A minibinder against a NUDIX family hydrolase from Solobacterium

Target hydrolase: MQYNHHVSVSGLIVNENDEVLLVKNAFRGWECPTGFVAEHESLQNALERIIFDETGVNVTILDLVGINKDLTFNNVNVDFICKYESGELVANGSSQEVKWVNKMDAKLMVKDALVHEMLQNMLYYRGKVGCWNFKKNPFEMIEKDVYPKI

Starting binder, 69 residues: MKKMTVEELVEYMKEQGVSKSGIFNFMMDVGQFTTADEIFDYLKKEFDLSDEAAKIIAEAAINIMEENQ

The site combines aromatic side chains with polar and charged groups. Binder helix 2 lies across it, meeting the target's strand residues S8, T34, G35 and F36 and loop residues F27, R28 and F73. Helices 1 and 4 also meet target F73, while helix 3 reaches target F27. All structures and binding outcomes here are calculated, and none is measured. Each candidate is made from the baseline, the best design so far, and compared with it.

1. N25A and F33M are applied to the starting binder, whose N25 (helix 2) hydrogen-bonds to target R28 and whose loop residue F33 grazes target N137. Predicted binding is much weaker, and the baseline stays. The model finds no reliable placement. Alanine cannot keep the side-chain hydrogen bond, a plausible cause, although F33M may contribute.

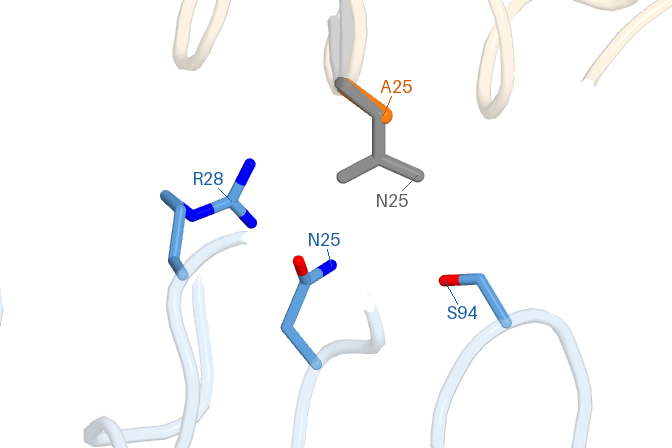
N25A laid onto the baseline pose near target N25, R28 and S94, with the old side chain gray, the new one orange and target residues blue. Each close-up shows one of several predicted models, with close polar atoms joined by dashes; the description keeps to bonds found in a majority of the models.

2. F24W enlarges the helix 2 ring resting on target S8, T34, G35 and F36, and N68Y changes a loop residue that skims target L71, T72, K135 and K136. The calculation disfavors the pair. Binder W24 keeps the same partners, and Y68 grazes only target T72, so the contacts offer no clear explanation.

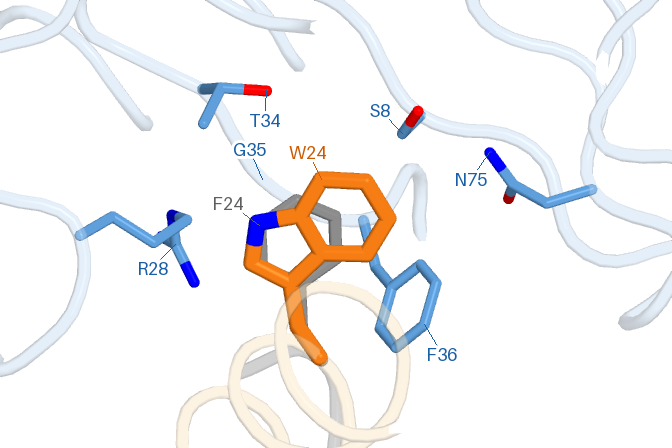
F24W beside target S8, T34, G35 and F36.

3. E7L replaces a helix 1 residue hydrogen-bonded to target N4, and I64D replaces a helix 4 residue lying against target T72 and F73. This candidate is less likely to bind, by the model, and its position is uncertain. Either the lost hydrogen bond or a carboxylate beside an aromatic ring could be responsible.

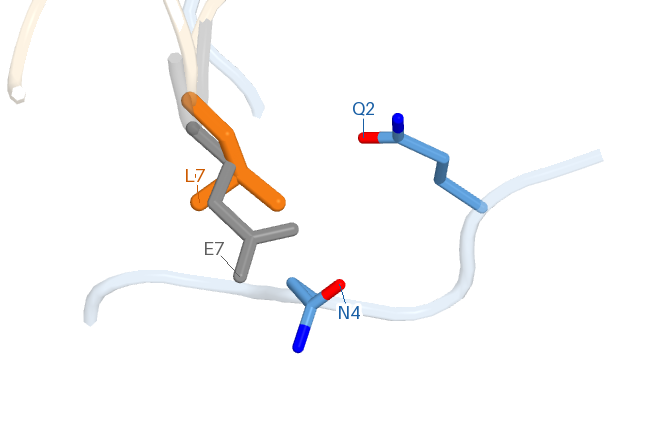
E7L beside target Q2 and N4.

4. Y42A trims the helix 3 side chain touching target F27, while M65K changes the helix 4 contact with target T72, F73 and N137. Together they are predicted to be very harmful. No dependable complex emerges, perhaps because both target rings lose nonpolar cover at once.

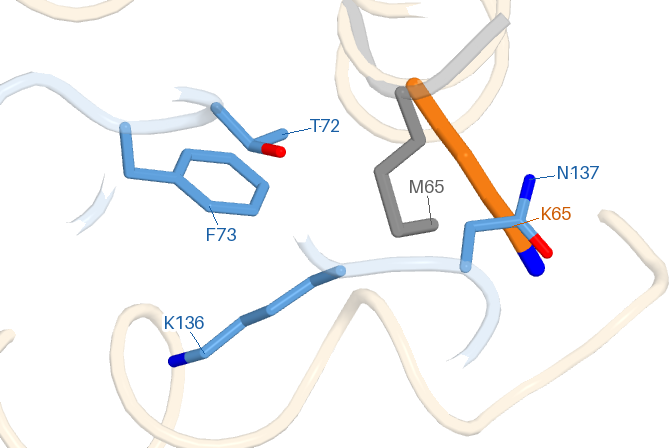
M65K laid onto the baseline pose near target T72, F73 and N137.

5. D29Y alters a helix 2 residue that touches target F27 and forms a salt bridge with target R28. It comes with I64N, at the contact with target T72 and F73. The calculation strongly disfavors the candidate and cannot place it securely. Loss of the charge pair, a polar amide against the target's F73, or both may be the cause.

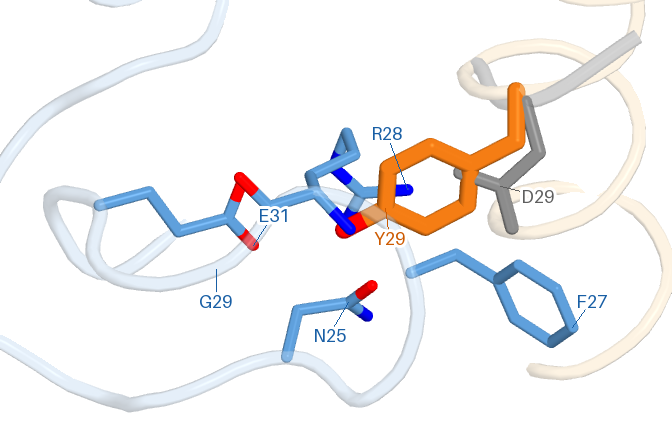
D29Y laid onto the baseline pose near target F27 and R28.

6. D29I puts a branched hydrocarbon in place of the aspartate paired with target R28, and N68V changes the peripheral residue near target T72 and K135. Predicted binding is far weaker, with no settled arrangement. Since binder N68 contributes little contact, the missing salt bridge is the likelier reason.

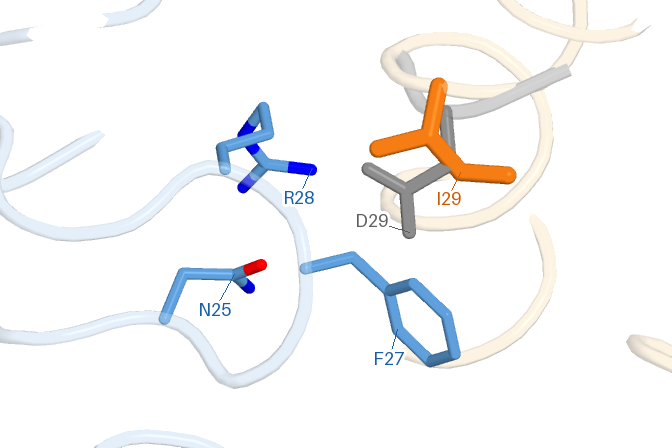
D29I laid onto the baseline pose near target F27 and R28.

7. V6A shortens a helix 1 residue touching target F73, and D29L replaces the partner of target F27 and R28. By the model, binding is much less likely, and the geometry is unresolved. Leucine is close to aspartate in shape but uncharged, which again suggests that charge matters, though V6A may share the cost.

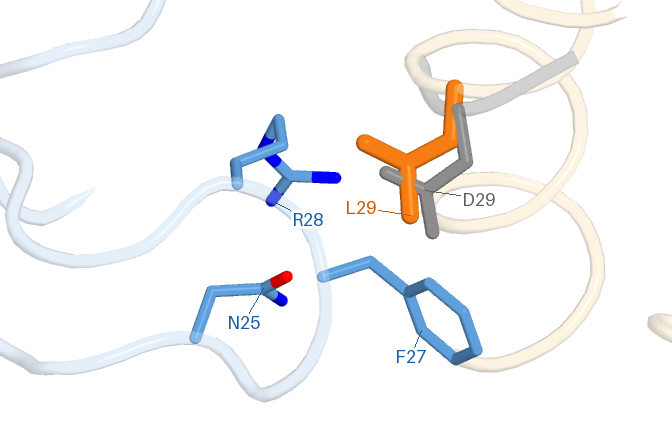
D29L laid onto the baseline pose near target F27 and R28.

8. S21R and Q32K add positive charges to helix 2, where S21 has no consistent target partner and Q32 only brushes target F27. Predicted binding is stronger, and both swaps enter the baseline. Binder R21 hydrogen-bonds to target S94 and the backbone of target T34, despite the like charge of target R28 nearby. Binder K32 lies against target F27 and forms a salt bridge with target D112. The longer side chains probably help by reaching new polar partners, but their separate contributions are unknown.

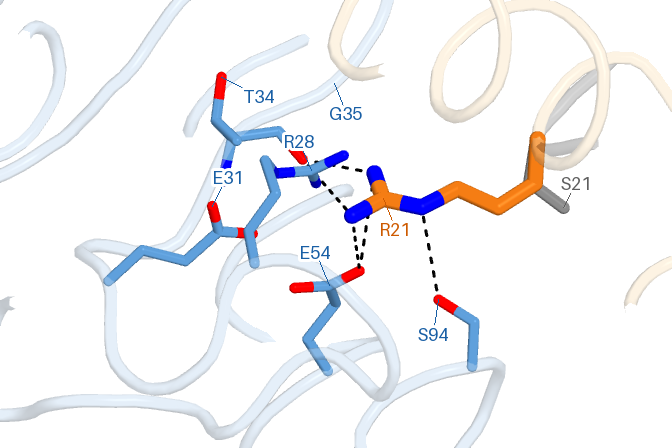
S21R among target R28, T34, E54 and S94.

9. V6M lengthens the helix 1 contact with target F73, and R21L replaces the arginine bonded to target T34 and S94. The pair is predicted to be very harmful, leaving no trustworthy placement. Leucine cannot supply those hydrogen bonds, and methionine may fit less well than valine.

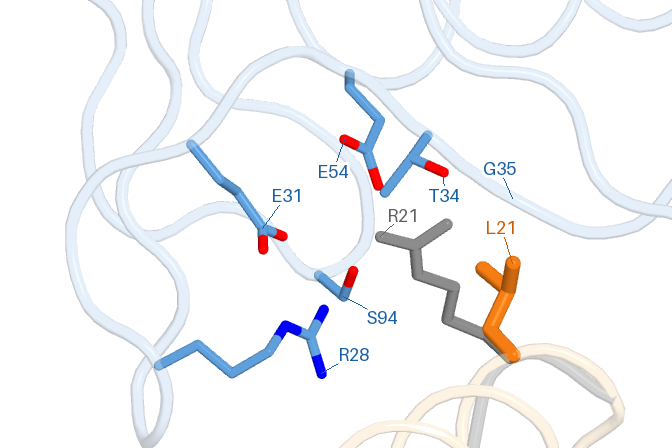
R21L laid onto the baseline pose near target T34, E54 and S94.

10. F24Y adds a hydroxyl to the ring over target S8 and T34 to F36, while T34H changes the binder's own T34, a loop residue grazing target N137. The candidate is strongly disfavored by the calculation, and its binding mode is undefined. The strand surface may fit phenylalanine too closely to admit a hydroxyl, although the loop swap is not excluded.

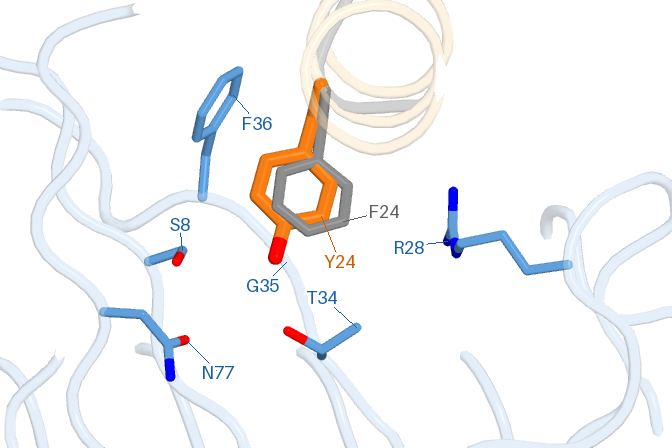
F24Y laid onto the baseline pose near target S8, T34, G35 and F36.

11. T34K changes that same binder loop residue near target N137, and E46N changes a helix 3 residue with no lasting target contact. Predicted binding is essentially unchanged, and neither swap is kept. Binder K34 only skims target N137 and P138, and N46 gains no partner, consistent with both lying outside the main interface.

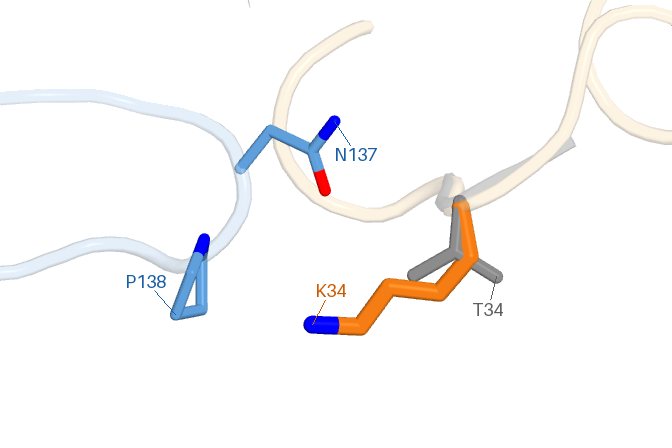
Binder T34K beside target N137 and P138.

12. R21D reverses the charge of the residue bonded to target T34 and S94, and D29V replaces the aspartate against target F27 and R28. The model makes this candidate far less likely to bind and gives it no reliable position. Two polar anchors are probably lost together, and the new aspartate may also be repelled by target E54.

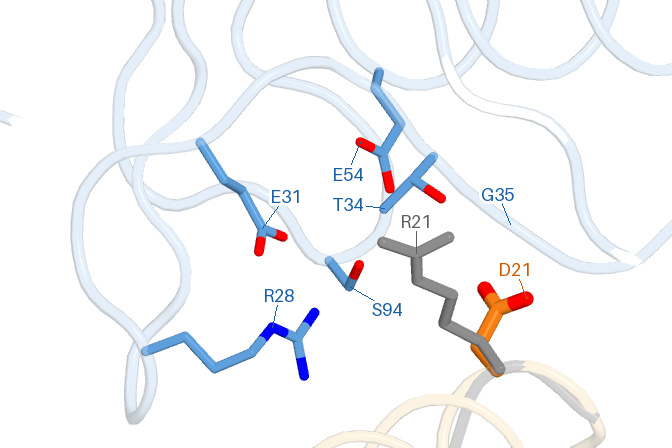
R21D laid onto the baseline pose near target R28, T34, E54 and S94.

13. F24M substitutes a flexible chain for the ring on target S8 and T34 to F36, and N68L changes a light contact with target T72 and K135. Computed binding is much weaker, and the complex is poorly defined. Methionine may cover the surface at target G35 less well than a flat ring, though its effect is not isolated.

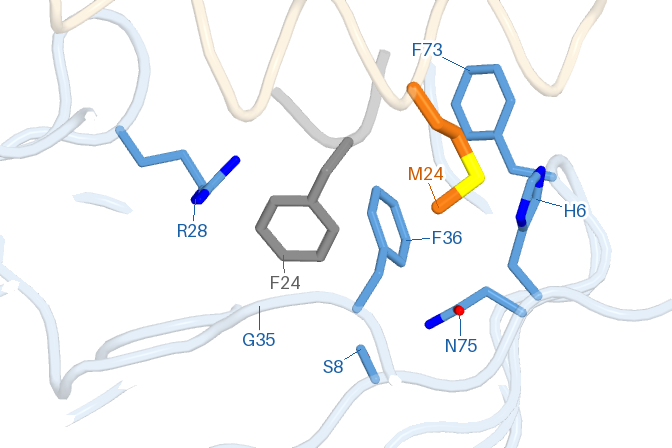
F24M among target H6, S8, G35 and F36.

14. K2I and K20S remove two binder lysines: K2, in the opening loop, has no regular target partner, and K20, in helix 2, brushes target F36. The calculation favors the candidate, which becomes the baseline. Binder I2 still has no partner, S20 still only brushes target F36, and R21 loses its hydrogen bond to target S94. These contacts do not explain the gain.

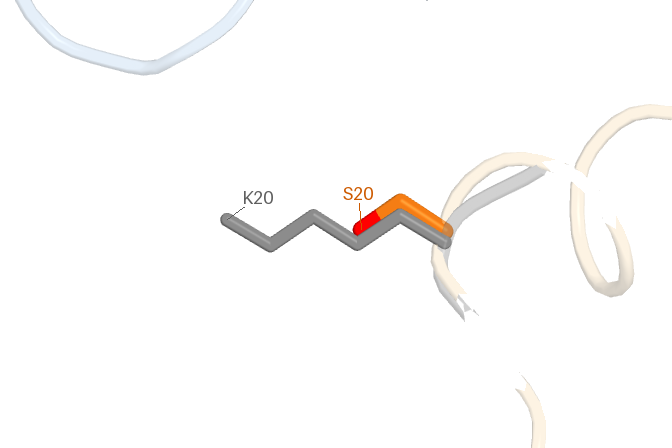
K20S, with no target residue near enough to be drawn.

15. M28L and M65I exchange methionines for branched side chains, the first against target R28 and the second against target T72, F73 and N137. The combination is predicted to be harmful. Binder L28 stays on target R28 and adds a backbone hydrogen bond to target K136, while I65 keeps target F73 and N137 but loses T72. Methionine's reach and flexibility may matter at either position.

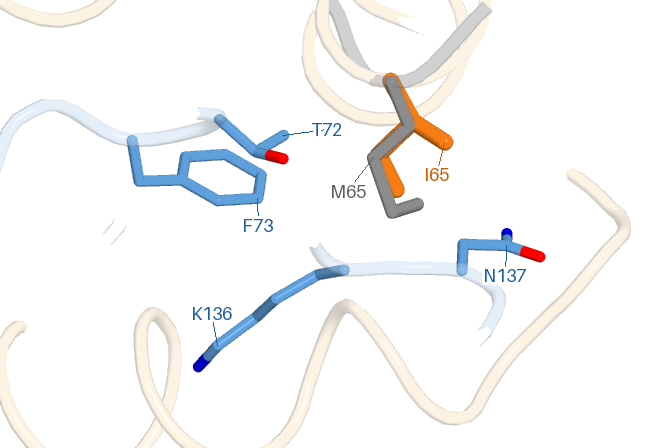
M65I beside target T72, F73 and N137.

16. N25Q lengthens the binder amide hydrogen-bonded to target R28, and N68E puts an acid at the position skimming target T72 and K135. Predicted binding is far weaker. Binder Q25 merely grazes target N25, R28 and S94, E68 has no stable partner, and R21 loses its bond to the backbone of target T34. The extra methylene may disturb this polar cluster, although N68E could contribute.

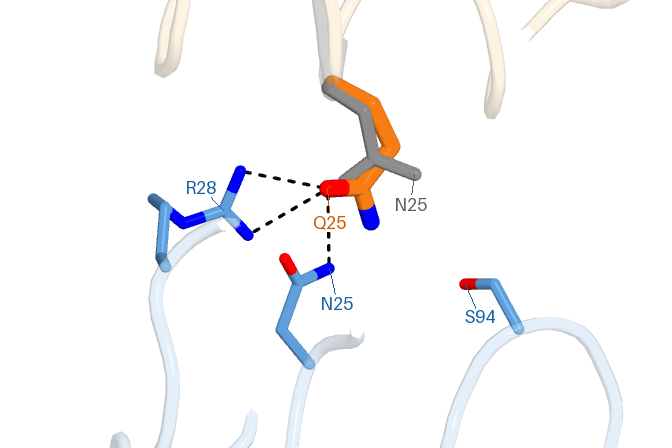
Binder N25Q beside target N25, R28 and S94.

The best design is candidate 14, which carries K2I, K20S, S21R and Q32K. Its predicted binding is much stronger than that of the starting binder, and its interface is modelled with confidence.

Final binder: MIKMTVEELVEYMKEQGVSSRGIFNFMMDVGKFTTADEIFDYLKKEFDLSDEAAKIIAEAAINIMEENQ

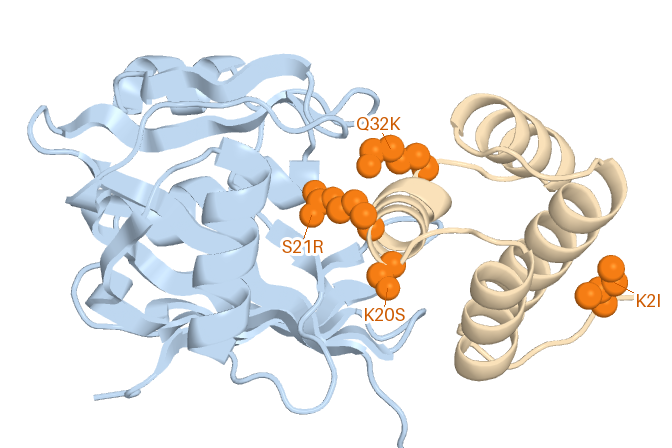
The final complex, with the target pale blue, the binder pale orange and side chains that differ from the start as orange spheres.

The predictions favor a binder whose helix 2 combines a flat aromatic contact with well-placed polar groups. Binder F24 covers target S8 and T34 to F36, while a short amide at binder position 25 and an acid at 29 hold target R28, with M28 alongside. Long positive side chains extend this face: in the final model, binder R21 reaches target E54 and the T34 backbone, and binder K32 pairs with target D112. The target's rings are best given nonpolar cover, with binder V6, M27, V30, I64 and M65 around target F73, and binder F33 and Y42 against target F27.

Because the swaps all come in pairs, preferences at single positions are inferences. Within that limit, the predictions argue against replacing binder F24, even with another aromatic, resizing binder N25, removing the charge of D29, or turning R21 into leucine or aspartate. They also disfavor polar residues at binder positions 64 and 65, trimming Y42, and exchanging both M28 and M65 for branched side chains.